# Side-chain replacements in a minibinder against a DUF3168 protein

The target was a DUF3168 domain-containing protein from Brevundimonas.

Target sequence: MMHERALQKALLAHLRADPGVSALLADRQWDAAPENPEHPHLVIGRSESRPLPGEGGGVEHALTLKAVSRFRGSEEAKAIVAAIRMSLSDAALQADGVRTVDVGVRFADVWPSPAGHRTYAVMRVRAVTEDM

Starting binder sequence: NHIQIEAAKEIMAKVREFAKNDKFTQEQKDKLLNDIFAIFAKNISEDTEEAQQIKFIMIMVEMGVDNGSSDDDIRGAANYVKTKAQELIDALQ

Predicted complex (target, then binder):
Amino acid sequence: MMHERALQKALLAHLRADPGVSALLADRQWDAAPENPEHPHLVIGRSESRPLPGEGGGVEHALTLKAVSRFRGSEEAKAIVAAIRMSLSDAALQADGVRTVDVGVRFADVWPSPAGHRTYAVMRVRAVTEDM
Amino acid sequence: NHIQIEAAKEIMAKVREFAKNDKFTQEQKDKLLNDIFAIFAKNISEDTEEAQQIKFIMIMVEMGVDNGSSDDDIRGAANYVKTKAQELIDALQ
């Protein structure tokens, strides 16, 4: 669990510090959303991890980032996805003696809620971590 | 491939049983989501486009539940999980 906790900590810190991401989300980025969260916001969703084969001690992660926008149309949600994809491109994350050797958005999509009052975004992030 | 095909079939069965109901309690929605995510995480590799699509649609169902989508919309999204699970089965055979 050390790698999973460290990755989540490093990811949240990185996104909160990134100027492009922060301009859209400010501090509305959480592991767990508060009641009635303000919009737009980002919540870390489900994650999975497995040890990589071999001697390196690497861990492969797949994790979900979920964003909710109330902007009319999809422009804000798409901007959030783009900002996060850019922020993670070539990023080097670290926390608690763990570092990423790879991190990026592998898959993303944006779609409207059926009533049209919200726009949802999902991002699947892949990362590989190792001990420092 | 046998483990992944059987897991996809189990996901389809969970959705089919859920979708028979006319209305859903919160407990039924939570149980569906917990069951299908657990089956997927345990048995299905995200190495293929088909597997990635199943995960994506399951997340769409989850976001709908979390944000108060109607039962009809949730049923539609859940049935789409079933469609994508069949596509994985077809790809692995």

Every structure and outcome here was a computed prediction, with nothing measured in a laboratory.

## Design 1

The replacements E62Y and N67E were made in helix 3 of the starting binder, the initial working design. Glu62 had formed salt bridges with target Arg46 and Lys66, and Asn67 had rested against target Arg118 and Tyr120. The modelled interface deteriorated sharply, and both were discarded. The binder could not be placed reliably, perhaps because tyrosine lacked the charge to pair with the two basic residues.

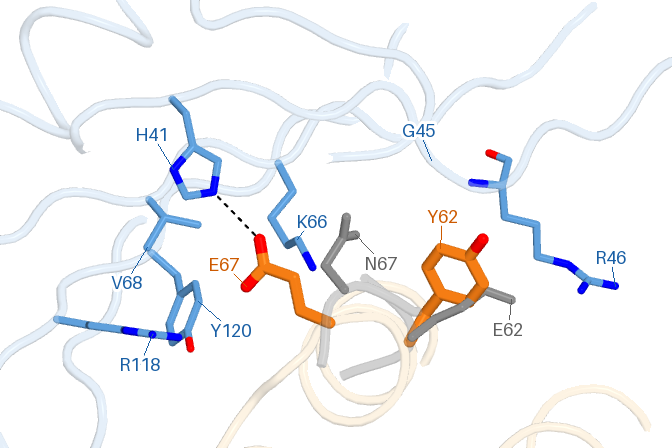
N67E and E62Y, with the old binder overlaid on the new pose, showing old side chains in gray, new ones in orange, and target residues including Arg46, Lys66, Arg118 and Tyr120 in blue. In every panel, a dashed line is a polar contact in that particular model; some don't hold up in repeat predictions, and the text doesn't count them.

## Design 2

F56H altered a helix 3 ring that lay against target Phe107, Asp109, Trp111 and Val122, while D66L replaced the binder's salt-bridge partner for target Lys66. A large deterioration of the modelled interface ruled the pair out. No dependable pose emerged, and either the more polar ring or the lost charge could have been responsible.

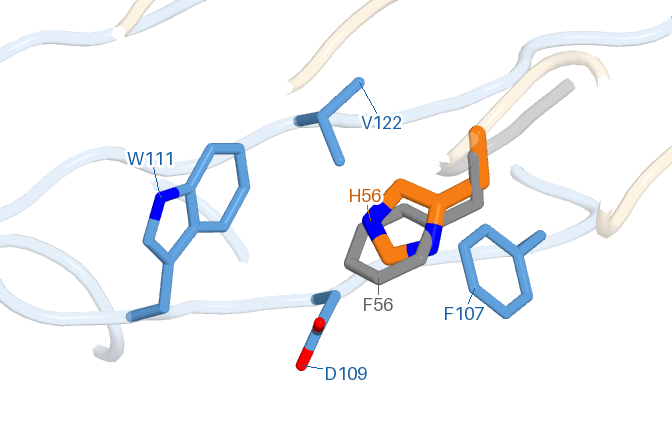
F56H beside target Phe107, Asp109, Trp111 and Val122.

## Design 3

F56E put an acid in place of the same ring, and Q52K changed a helix 3 residue without a persistent target contact. The modelled interface deteriorated greatly, so neither was kept. The pose was uncertain, but a carboxylate plausibly suited neither the hydrophobic patch nor target Asp109.

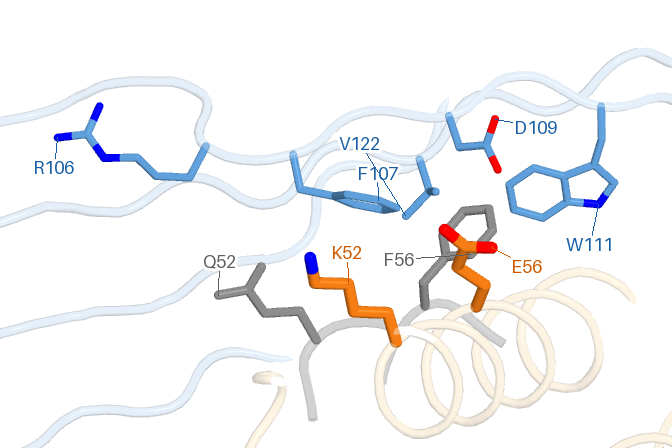
F56E and Q52K with target Arg106, Phe107, Asp109, Trp111 and Val122.

## Design 4

E46W replaced a binder loop residue that paired with target Arg124 while lying near the like-charged target Glu48. N67F accompanied it, beside target Arg118 and Tyr120. The pair was rejected after the modelled interface deteriorated severely. New contacts could not be assigned, leaving the lost salt bridge and the added bulk as possible causes.

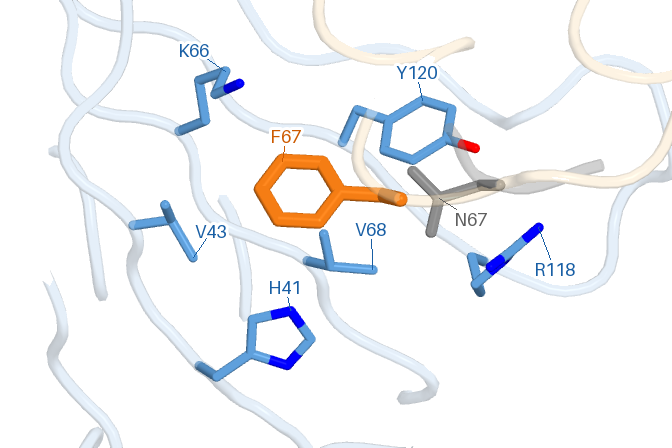
N67F among target residues including His41, Val68, Arg118 and Tyr120.

## Design 5

F37G removed a helix 2 side chain that leaned on target Arg46, and D73L changed a helix 4 residue touching target Pro114. The modelled interface deteriorated markedly, and the working design stood. No trustworthy pose remained. Glycine offers no side chain for packing and tends to destabilize helices, although its effect was not separated from that of Leu73.

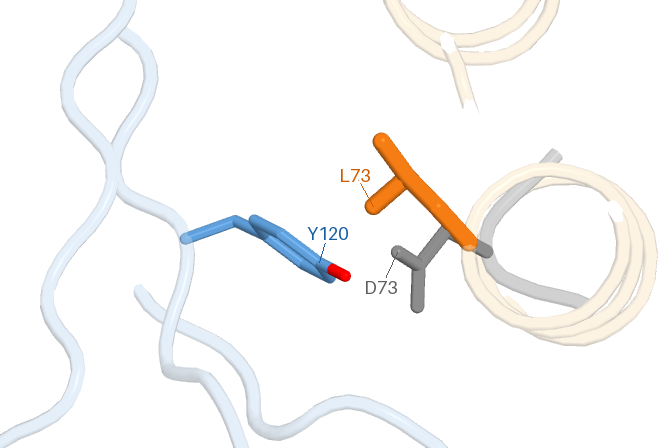
D73L and target Tyr120, with the old binder overlaid on the new pose.

## Design 6

K55Q neutralized a helix 3 lysine that paired with target Glu48 close to the positive target Arg124. N67F again changed the residue against target Arg118 and Tyr120. Together they made the modelled interface deteriorate steeply, and both were dropped. The binder's position was unresolved. Suspicion fell on Phe67, shared with design 4, but it was never tested alone.

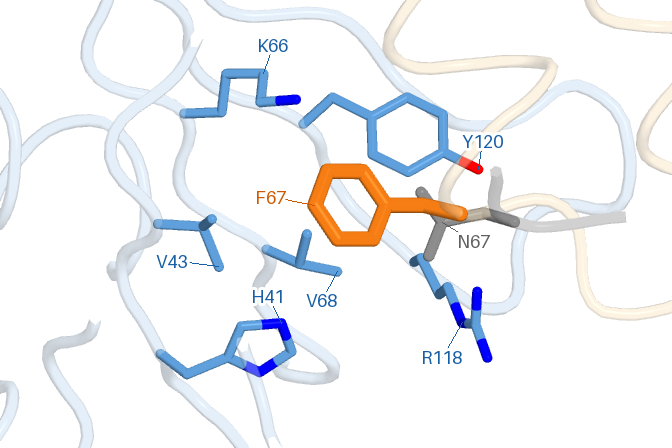
N67F with nearby target residues including Val43, Lys66, Arg118 and Tyr120.

## Design 7

N67Q lengthened the amide side chain touching target Arg118 and Tyr120, and D73L removed the acid beside target Pro114. The deterioration of the modelled interface was large, and neither was retained. Without a credible pose, contacts could not explain the result.

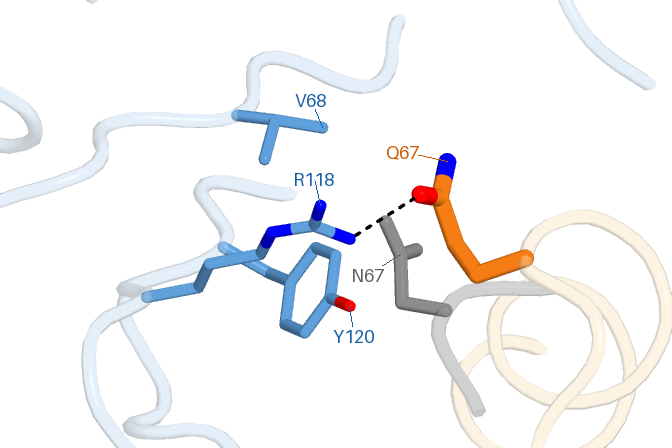
N67Q near target Val68, Arg118 and Tyr120.

## Design 8

M60K and S69E added two charges. Met60, in helix 3, had lain against target Trp111, while Ser69, in the following loop, had only grazed target Pro114 and Tyr120. The modelled interface improved greatly, and this became the working design.

Lys60 kept the contact with target Trp111 and formed a salt bridge with target Asp109. Glu69 settled against target Pro114 and Tyr120, hydrogen-bonding to the latter. Both long side chains probably combined packing with a polar interaction, though their separate contributions were unknown.

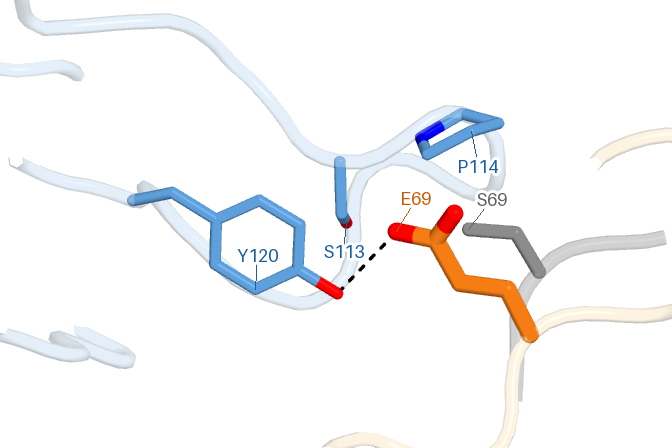
S69E beside target Ser113, Pro114 and Tyr120.

## Design 9

F37L reduced the side chain resting on target Arg46, and E62D shortened the acid bridging target Arg46 and Lys66. The modelled interface deteriorated substantially, so both were set aside. Leu37 still touched target Arg46, but Asp62 paired only with target Lys66, suggesting that it was too short to span both. Binder Glu46 also lost its salt bridge with target Arg124.

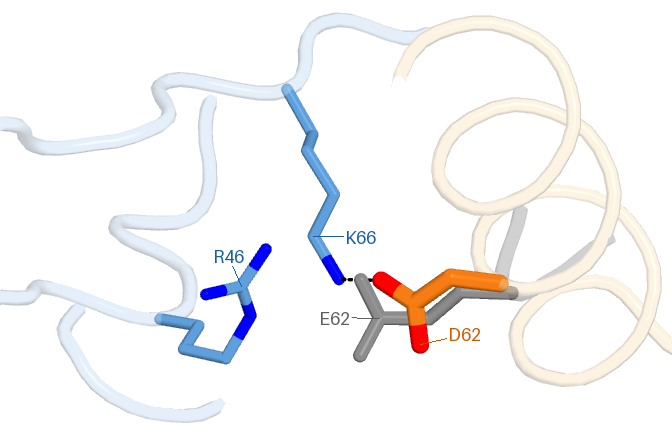
E62D with target Arg46 and Lys66.

## Design 10

K60M restored methionine where lysine had met target Asp109 and Trp111, and D66W replaced the acid paired with target Lys66. A severe deterioration of the modelled interface followed, and the working design was unchanged. The binder had no well-defined placement, possibly because two salt bridges had been removed at once.

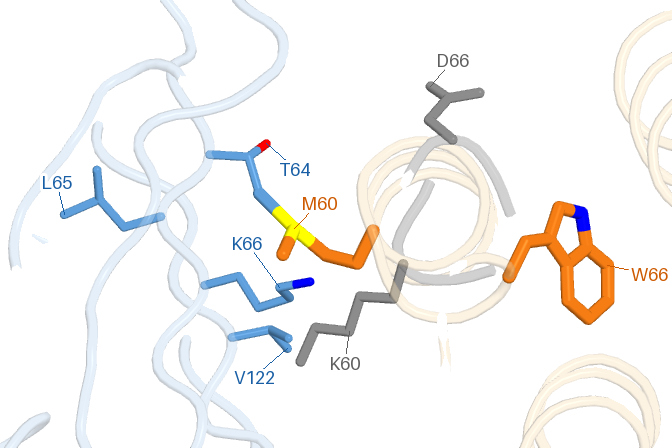
K60M and D66W with target Thr64, Leu65, Lys66 and Val122, the old binder overlaid on the new pose.

## Design 11

I3E changed a helix 1 residue with no regular target contact, and N67Y introduced a ring where asparagine had touched target Arg118 and Tyr120. The modelled interface deteriorated, and the pair was not adopted. Tyr67 kept those contacts, reached target Val68 and hydrogen-bonded to target His41. However, the binder shifted, breaking the links from its Asn34 to target Arg46 and from its Glu46 to target Arg124. These losses may have outweighed the local gains.

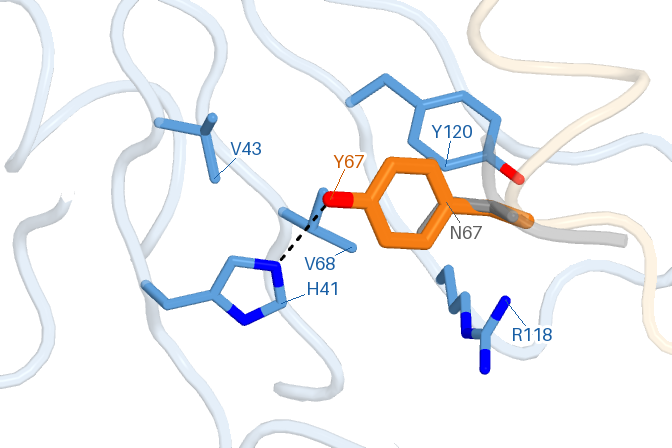
N67Y among target His41, Val43, Val68, Arg118 and Tyr120.

## Design 12

E46D shortened the loop acid paired with target Arg124, while K60W replaced the lysine contacting target Asp109 and Trp111. Both were abandoned when the modelled interface deteriorated sharply. The pose was too uncertain to interpret, though shorter reach, lost charge or crowding could each have contributed.

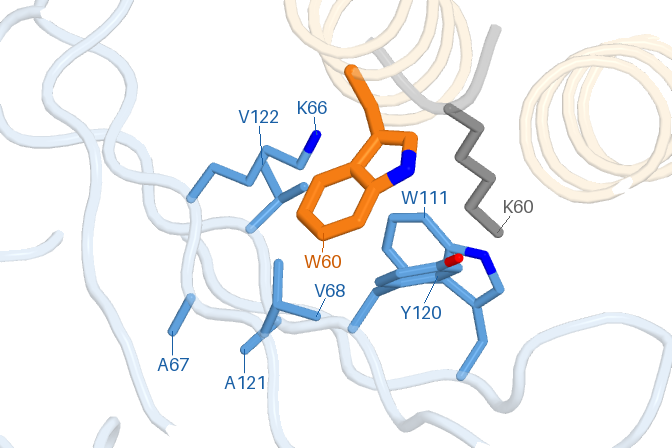
K60W near target residues including Trp111, Tyr120 and Val122.

## Design 13

L33A trimmed a helix 2 residue that just brushed target Arg46, and K55R exchanged the base lying by target Glu48 and Arg124. The modelled interface was essentially unchanged, and neither was carried forward. Arg55 kept the salt bridge with target Glu48 and lay against target Arg124, probably preserving a similar balance of attraction and repulsion.

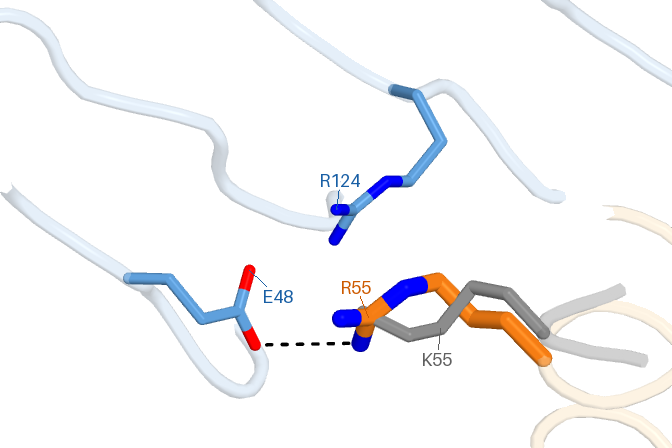
K55R with target Glu48 and Arg124.

## Design 14

F37I and A41Y both fell in helix 2, where Phe37 had covered target Arg46 and Ala41 had scarcely reached target Glu48. The modelled interface deteriorated heavily, leaving the working design in place. Ile37 kept its contact and Tyr41 pressed against target Glu48, but binder Glu46 and Lys55 lost their salt bridges. The bulky tyrosine may have disturbed this charged cluster.

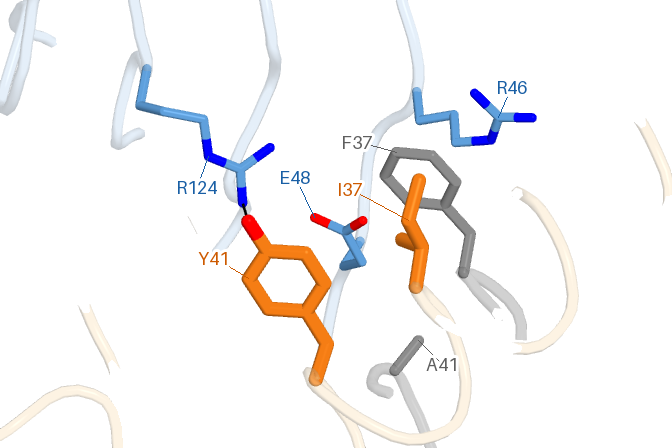
A41Y and F37I with target Arg46, Glu48 and Arg124.

## Design 15

K55F replaced the lysine that paired with target Glu48 near target Arg124, and I57A shrank a helix 3 residue lacking a consistent target contact. The modelled interface improved, and both entered the working design.

Phe55 nestled against target Thr64, Phe107 and Arg124, while Ala57 made no stable contact. Binder Glu46 gained a salt bridge with target Arg106 and no longer lay close to target Glu48. Added packing and less repulsion probably more than repaid the lost lysine salt bridge, although an indirect effect of Ala57 could not be excluded.

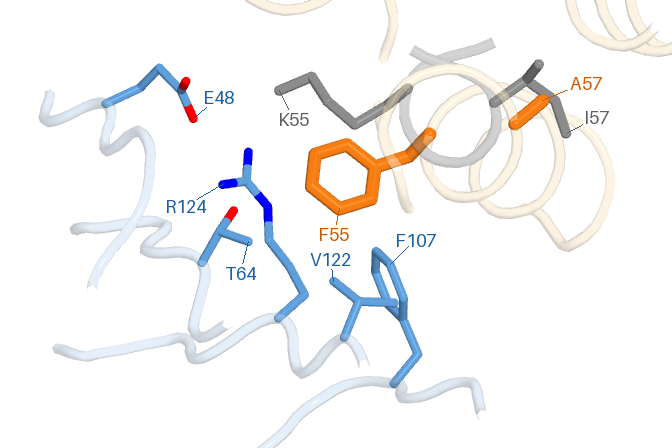
K55F and I57A with target Glu48, Thr64, Phe107, Val122 and Arg124.

## Design 16

F56N replaced the ring lying on target Phe107, Ala108, Asp109 and Val122, and M63L changed the helix 3 residue touching target Lys66, Trp111 and Tyr120. The modelled interface held roughly steady, so the working design was retained. Leu63 preserved methionine's contacts, and Asn56 still met target Phe107 and Val122. A ring at position 56 thus appeared dispensable here, perhaps because binder Phe55 now shared the patch.

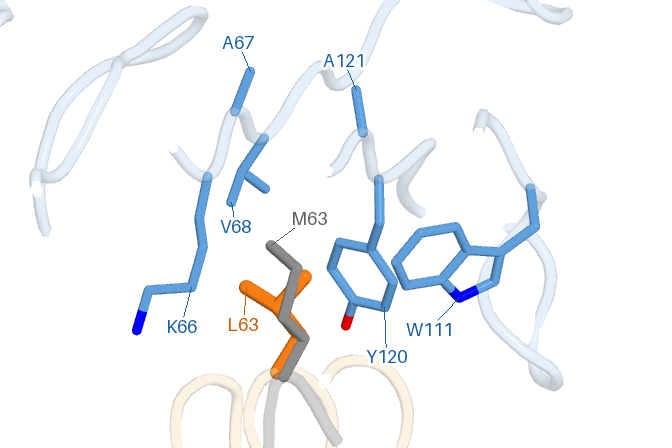
M63L among target residues including Lys66, Trp111 and Tyr120.

## The best design and what the target favored

Design 15 was the best overall. It carried K55F, I57A, M60K and S69E, and its confidently modelled interface was greatly improved over the start.

Final binder sequence: NHIQIEAAKEIMAKVREFAKNDKFTQEQKDKLLNDIFAIFAKNISEDTEEAQQIFFAMIKVEMGVDNGESDDDIRGAANYVKTKAQELIDALQ

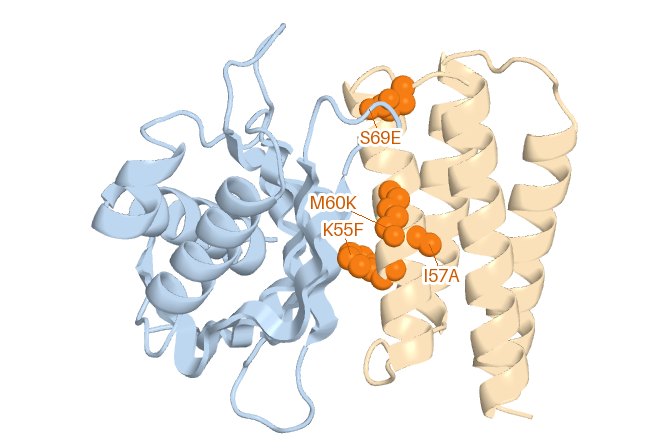
The final complex, with the target pale blue, the binder pale orange, and side chains differing from the start as orange spheres.

The predictions favored a binder that laid helix 3 on the target's strands, with hydrophobic residues at binder positions 55, 59 and 63 covering target Phe107, Trp111, Tyr120 and Val122. Phe56 joined this patch, although asparagine there was tolerated alongside Leu63. Lys60 rested on target Trp111, but its salt bridge with target Asp109 was absent from the final model.

Around this core, the target's basic residues favored acids with enough reach. Binder Glu46 paired with target Arg106 and Arg124, Glu62 with target Arg46 and Lys66, Asp66 with target Lys66, and Glu69 with target Arg118. Phe37, against target Arg46, and Asn67, against target Arg118 and Tyr120, were also best left in place.

Because replacements came in pairs, the warnings were tentative. The predictions disfavored designs that shortened or removed the acids at binder positions 46 and 62, or put hydrophobic residues in place of Asp66 or Asp73. They also argued against histidine or glutamate at binder position 56, a smaller side chain at 37, and large aromatic groups at 41, 60 or 67.